# Nanobody variants against a Mesorhizobium RNA-binding protein

The binder covers a largely helical surface of an RNA-binding protein from Mesorhizobium. Aliphatic and aromatic side chains lie among charged and polar ones on the helices, and a loop near the N-terminus borders the site. None of the binders described here has been made or assayed, so all structures and binding outcomes are computed.

Target sequence: MSLSRCRGVYWPADLNMLQRVFERLCTERRLAKKDRDQRDRLAMEVFQVFDDGTKDEAELLRAISKRRQA

Starting nanobody (VHH): EVQLVESGGGLVQPGGSLTLSCAASGFTFSPARLAWYRQAPGKKRELVAGIKVNGGTDYMDSVKGRFTISRDNAKNSVYLQMNSLRAEDTAVYYCAALSLPLGGGPYWGQGTLVTVSS

Predicted structure:
Amino acid sequence: MSLSRCRGVYWPADLNMLQRVFERLCTERRLAKKDRDQRDRLAMEVFQVFDDGTKDEAELLRAISKRRQA
Amino acid sequence: EVQLVESGGGLVQPGGSLTLSCAASGFTFSPARLAWYRQAPGKKRELVAGIKVNGGTDYMDSVKGRFTISRDNAKNSVYLQMNSLRAEDTAVYYCAALSLPLGGGPYWGQGTLVTVSS
């Protein structure tokens, strides 16, 4: 297979979905633009969960809002 | 204000090596995903290598073992080490960044030309 496919790693077809998840989580956590460290850490978290295999918008929101179950 | 500036391209013989660099500014670098793409004349732009926020890497099959992507967050830079170059690696190479806090994107550099020829 010549590519790992952009949709799964670096240029997913889900770019707009990831942006929506990030923005919704910022709203839920009351993160304004001046909250740079928290916004940056949230962005890293969104990418991490997506890269680990959670590709669905509702599942991403659930996983990141709730944190992981033990 | 977002800028990605590629450098390091040039003419090299088959079997040779080059290191491409991409300097980024205008956004917080550490939470960004970074990638190198390339486009040969008459062909579609294709993903060559990518590096995740956590440092994980991925490569197109034809460059695995020959190319290495790396990042240096202290220098806001991403690199592509290209070894064992082949004629089919001839292309304009583009740095790309995706940053959720900025929105939009992906963001592209202007490209640097790599020519592999005898």
């Amino acid at each position: 297979m010549s590519l790992s496919r952009c949709r799964g790693v670096y240029w997913p077809a889900d770019l707009n979905m990831l942006q929506r998840v990030f923005e919704r989580l910022c709203t839920e956590r009351r993160l304004a633009k001046k909250d740079r460290d928290q916004r940056d850490r949230l962005a890293m978290e969104v990418f991490q969960v997506f890269d680990d295999g959670t590709k669905d918008e509702a599942e991403l929101l659930r996983a990141i809002s709730k944190r992981r179950q033990a | 204000e977002v800028q990605l500036v590629e450098s390091g391209g040039g003419l090299v013989q088959p079997g040779g090596s080059l290191t491409l660099s991409c300097a980024a500014s205008g956004f917080t670098f550490s939470p960004a995903r970074l990638a190198w793409y390339r486009q040969a004349p008459g062909k579609k732009r294709e993903l060559v290598a990518g590096i995740k926020v956590n440092g994980g890497t991925d490569y197109m099959d034809s460059v695995k073992g020959r190319f290495t992507i790396s990042r240096d967050n202290a220098k806001n830079s991403v690199y592509l080490q290209m070894n064992s170059l082949r004629a089919e690696d001839t292309a304009v190479y583009y740095c790309a960044a995706l940053s959720l806090p900025l929105g939009g994107g992906p963001y592209w550099g202007q490209g640097t030309l790599v020519t592999v020829s005898s």

Residues are numbered sequentially along each chain, not by an antibody scheme. In the starting model, the binder's CDR1 and CDR2 loops meet target residues including Y10, D40, M44 and D51, while CDR3 lies across target L15, F22 and F47. Each candidate is made from the best design so far and compared with it.

## The CDR loops along the target helices

The predicted effect of P31->F, V53->I and D58->R together is a reduction in binding. In the starting design, binder P31 rests against target D40, binder V53 against target M44, and binder D58 against target Y10. All the replacements are larger and one reverses a charge, but the candidate cannot be placed reliably, so the cause is unresolved. The starting design stays.

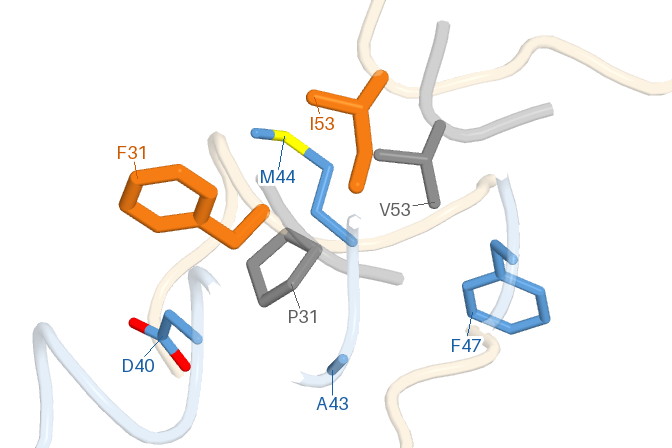
P31->F and V53->I near target D40, A43, M44 and F47, with old side chains in gray, new ones in orange and target residues in blue. Dashes in these pictures mark polar contacts in a single prediction; the discussion ignores those that don't recur across predictions.

With G103->H in place, modelled binding is weaker than for the starting design. Binder G103, in CDR3, only grazes target Q19, and the histidine variant has no dependable bound structure. Glycine allows backbone shapes that other residues disfavor, so its role may be to shape the loop. The mutation is dropped.

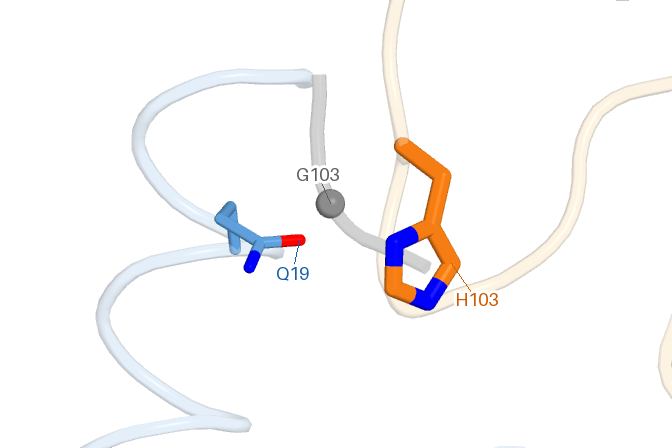
G103->H beside target Q19.

The candidate carrying T28->N, K52->E and G103->K is, by prediction, probably a far worse binder. Beforehand, binder T28 hydrogen-bonds to target R36 and binder K52 lies against target D51. Glutamate at 52 could repel that aspartate, and the CDR3 glycine is lost as well. Neither explanation can be checked without a trustworthy model, and none of the mutations is kept.

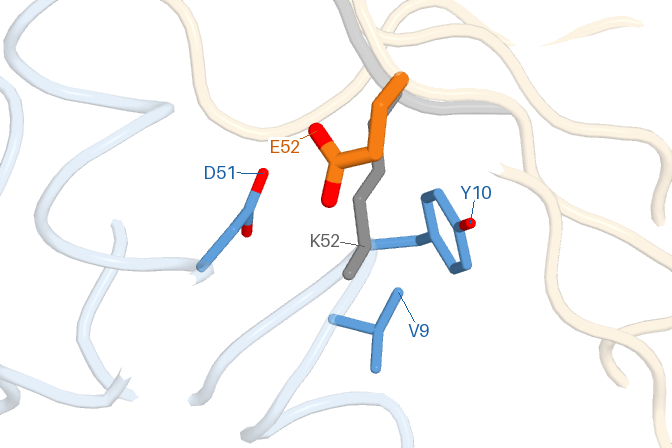
K52->E laid onto the earlier design's pose, near target V9, Y10 and D51.

## CDR3 and the hydrophobic patch

For S99->T with L100->D, the takeaway is that predicted binding deteriorates sharply. Binder S99 merely brushes target Q19, but binder L100 sits among target L18, Q19, F22, A43, V46 and F47, with a backbone hydrogen bond to Q19. The variant's placement is uncertain. Burying a charge in this oily patch is a likely cause, although the mutations are not separated. Both are discarded.

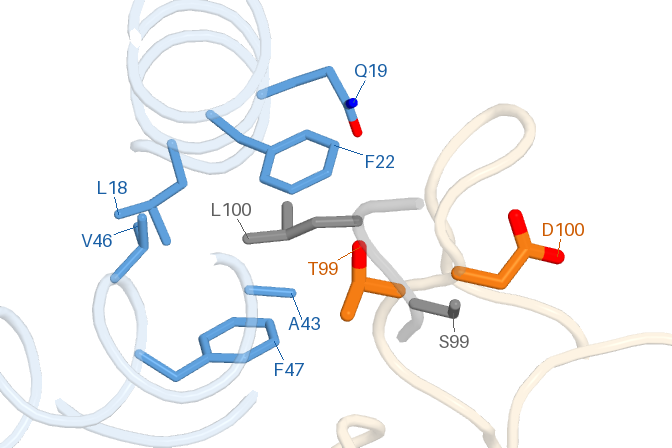
L100->D and S99->T laid onto the earlier design's pose, among target L18, Q19, F22, A43, V46 and F47.

P101->L merits a look because it is predicted to impair binding. Binder P101 contacts target F22 and A43, and its backbone hydrogen-bonds to target R39. Leucine keeps the packing and extends it to target R39 and D40, but loses the hydrogen bond. The binder also shifts, parting its T28 from target R36 and its framework Y37 from target W11. Proline may hold CDR3 in register, and it is retained.

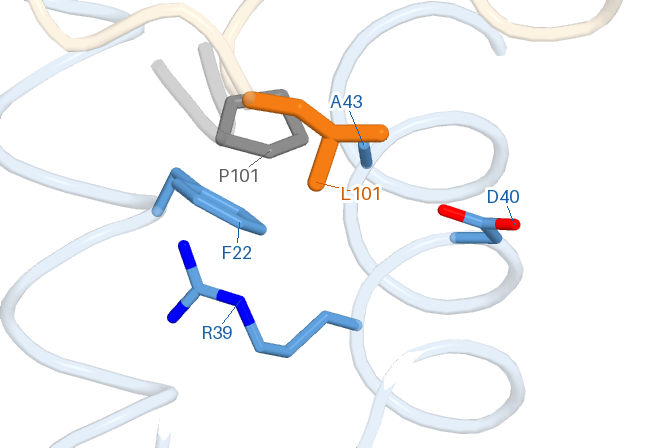
P101->L with target F22, R39, D40 and A43.

The computed effect of G103->S, judged against the starting design, is a large reduction in binding. The glycine has only marginal contact with target Q19, and no reliable complex emerges for serine. Since small serine fails as well as bulky histidine, backbone geometry is a more plausible explanation than crowding alone. Glycine stays.

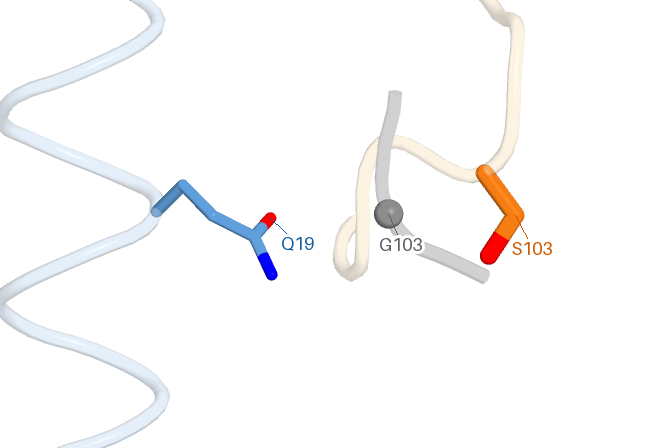
G103->S beside target Q19.

With L98->V in place, predicted binding is stronger than for the starting design. At this CDR3 position, leucine contacts target L15 and F47, whereas valine contacts target W11 and L15. The hydrogen bond from binder T28 to target R36 disappears. The shorter, branched side chain may seat the loop better, though the contacts do not clearly explain the gain. This candidate becomes the best design so far.

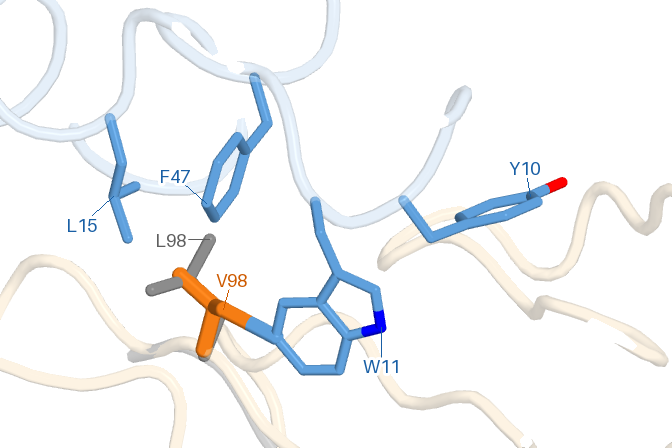
L98->V with target Y10, W11, L15 and F47.

Adding N54->V, S99->M and G103->L probably gives a much poorer binder, according to the prediction. The original residues are peripheral, with binder N54 skimming target Q48 and binder S99 and G103 skimming target Q19. The new contacts cannot be established. The result fits the earlier glycine substitutions without isolating that position, and all three mutations are dropped.

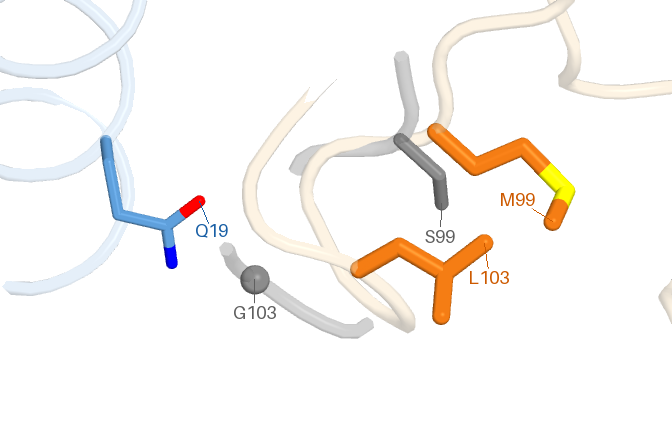
G103->L and S99->M near target Q19.

## The target's N-terminal loop and adjoining helices

The takeaway for R33->F with N54->S is that predicted binding improves. Binder R33, in CDR1, contacts target Y10 and F47, hydrogen-bonds to the backbone of target V9 and forms a salt bridge with target D51. Phenylalanine gives up the polar bonds and lies against target V9, Y10 and F47, while binder S54 in CDR2 gains a hydrogen bond to target D51. The pair may divide the work, with a ring for the nonpolar surface and a hydroxyl for the aspartate. Both are carried forward alongside V98.

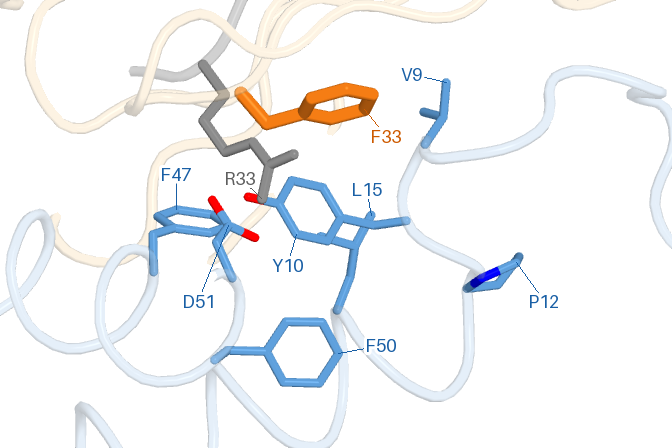
R33->F among target V9, Y10, F47 and D51.

K52->Y with P101->K deserves attention because it is expected to impair binding severely. In the best design so far, binder K52 leans on target Y10, and binder P101 still engages target F22, R39 and A43. No credible bound arrangement is found for the variant. Lysine at 101 would loosen the backbone and bring positive charge near target R39, but the tyrosine could also contribute. Neither is kept.

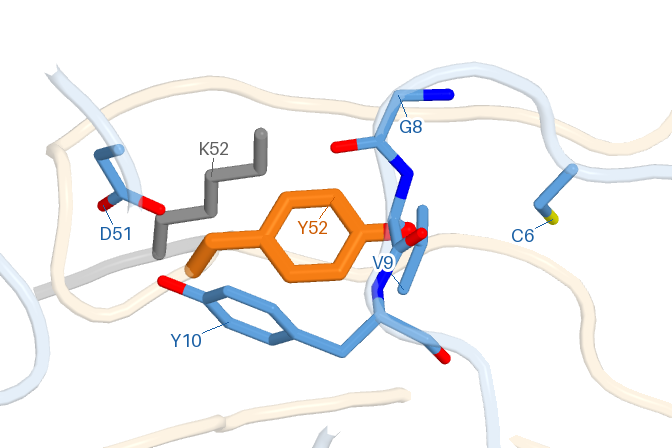
K52->Y laid onto the earlier design's pose, near target C6, G8, V9, Y10 and D51.

The modelled effect of P31->M, D58->K and Y59->S is a large reduction in binding. Binder residue 31 touches target D40 in either form, and binder residue 59 has no lasting target contact in either. Binder D58 by now lies against target R7 and G8 and hydrogen-bonds to the G8 backbone, all of which lysine loses. The binder shifts, bringing its Y37 to target P12 but breaking contacts from its F33, K52 and V53 to target V9, Y10 and F47, respectively. Release of the target loop may contribute, and the candidate is set aside.

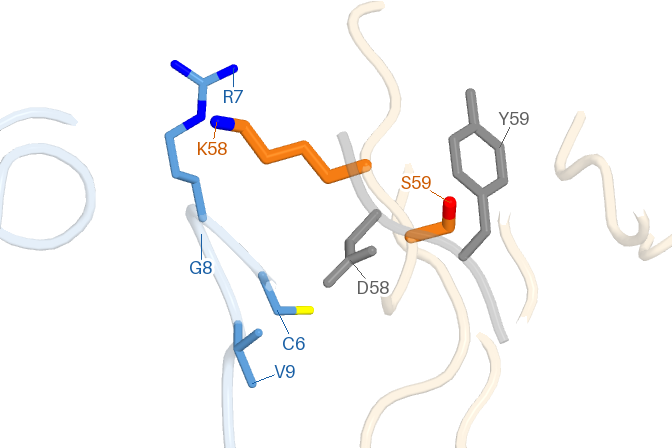
D58->K and Y59->S near target C6, R7, G8 and V9.

With F33->M in place, computed binding is weaker than for the best design so far. Methionine still meets target V9 and Y10 but loses target F47, while binder T28 gains contact with target D40. This single mutation suggests that a flat ring bridges the target's loop and helix better than a flexible chain. F33 stays.

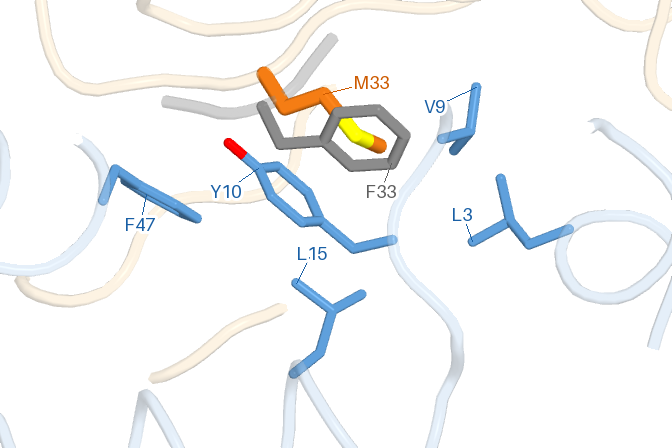
F33->M with target L3, V9, Y10, L15 and F47.

## The center and rim of the interface

L100->M is predicted to give what is probably a worse binder. Methionine meets the same target residues as leucine and keeps the backbone hydrogen bond to target Q19, so the contacts do not explain the loss. Branched leucine may fit more closely or cost less to immobilize. It is retained.

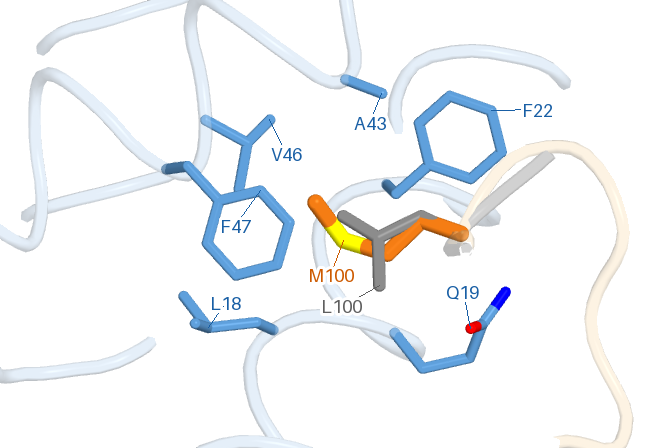
L100->M among target L18, Q19, F22, A43, V46 and F47.

For S54->R, D58->R and P101->G, the upshot is that modelled binding deteriorates greatly. Binder residue 54 trades its hydrogen bond to target D51 for contact with target Q48 and a salt bridge to target D52. Binder residue 58 moves from target R7 and G8 to V9. Glycine at binder position 101 loses target A43 and the hydrogen bond to target R39, and scarcely reaches target F22. The new salt bridge apparently cannot offset the other changes, and the set is discarded.

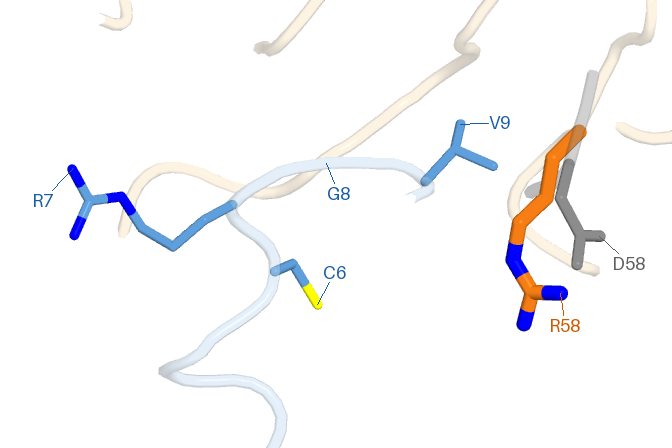
D58->R beside target C6, R7, G8 and V9.

The combination of S30->R, P31->A and D58->E is worth examining because it is predicted to improve binding. In CDR1, R30 settles against target M44, which serine only grazed. Binder residue 31 moves from target D40 to M44, and binder T28 takes up contact with target D40. In CDR2, E58 meets target V9 in place of R7 and G8, giving up the hydrogen bond to the G8 backbone. Better coverage of the target methionine may help, but no mutation can be credited alone. All three are carried forward.

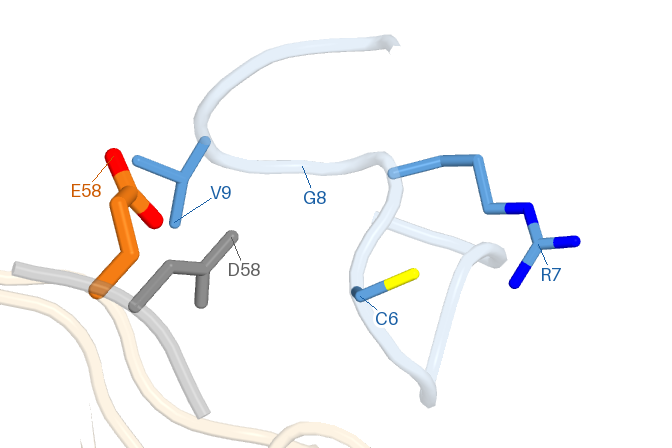
D58->E beside target C6, R7, G8 and V9.

The predicted effect of K52->R, L100->N and G103->S is a steep reduction in binding. Binder K52 now contacts target V9 and Y10 and forms a salt bridge with target D51. Arginine preserves that charge, but asparagine puts a polar group at the hydrophobic patch, and G103->S has already fared badly alone. The model is too uncertain to show new contacts, and the candidate is dropped.

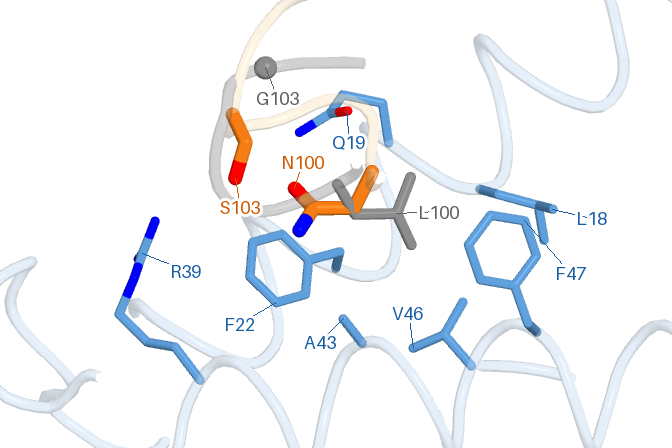
L100->N and G103->S laid onto the earlier design's pose, near target L18, Q19, F22, A43, V46 and F47.

With R30->A and F33->R in place, binding is expected to be weaker than for the best design so far. Alanine hardly reaches target M44. Arginine at 33 restores the salt bridge to target D51 and hydrogen-bonds to target Y10, but loses target V9. Binder K52 and E58 also lose target Y10 and V9, respectively, while binder A31 gains target D40. Nonpolar packing may matter more here than the added polar bonds. R30 and F33 stay.

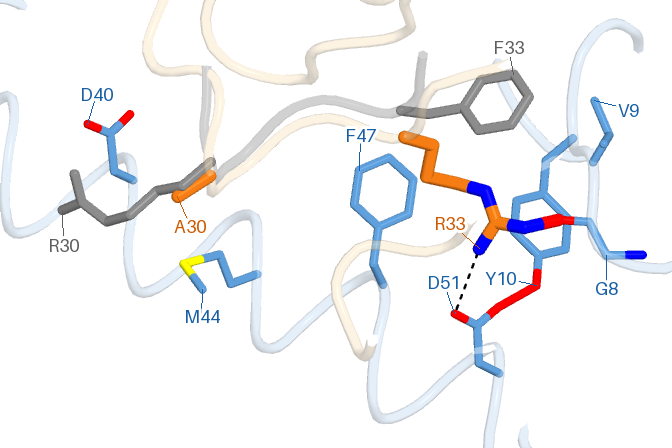
F33->R and R30->A with target V9, Y10, D40, M44, F47 and D51.

E58->D with G103->A probably makes a far worse binder, as computed. The shorter acid only brushes target V9, and alanine has no stable target contact. In CDR3, binder L100 loses its backbone hydrogen bond to target Q19, and binder P101 loses its bond to target R39 and its contact with target A43. Binder L102 instead bonds to target Q19 and touches target L15, and binder framework L47 gains target G8. This rearrangement fits a structural role for the glycine, although the aspartate may share the blame. Neither mutation is kept.

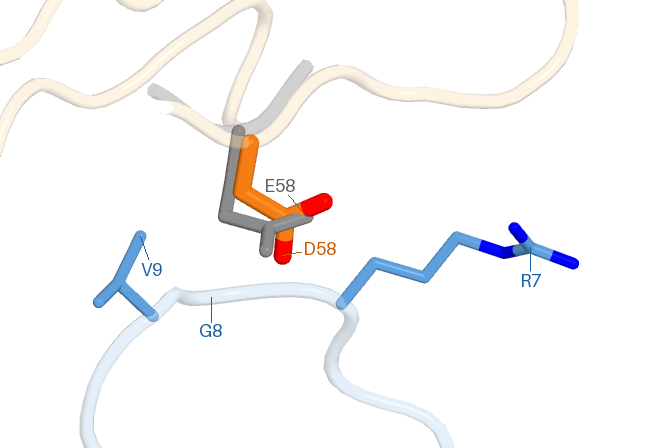
E58->D near target R7, G8 and V9.

## The whole interface

The best design overall carries S30->R, P31->A, R33->F, N54->S, D58->E and L98->V. It is predicted to bind far better than the starting design, and its interface is modelled with confidence.

Final sequence: EVQLVESGGGLVQPGGSLTLSCAASGFTFRAAFLAWYRQAPGKKRELVAGIKVSGGTEYMDSVKGRFTISRDNAKNSVYLQMNSLRAEDTAVYYCAAVSLPLGGGPYWGQGTLVTVSS

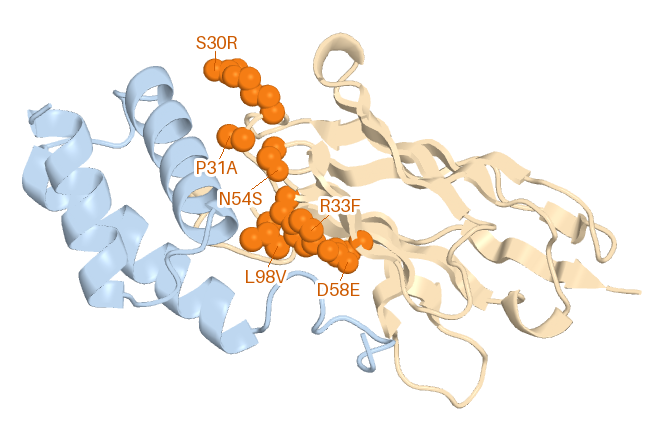
The whole final complex, with the target in pale blue, the binder in pale orange and side chains that differ from the start as orange spheres.

The predictions favor a binder with leucine at 100, filling the patch around target L18, F22, V46 and F47. Around it, they favor proline at 101, compact valine at 98 against target L15, and glycine at 103, probably for loop shape. Phenylalanine is preferred at binder position 33, where it spans target V9, Y10 and F47.

Support for the rim positions comes only from combined mutations. There the favored binder has R30 and A31 against target M44, K52 and S54 near target D51, and E58 beside target V9. The predictions argue against replacing binder G103 or P101 and against methionine at 33 or 100. With less certainty about individual causes, they also disfavor polar or charged side chains at 100, positive charge at 58, and salt bridges gained at the expense of nonpolar packing.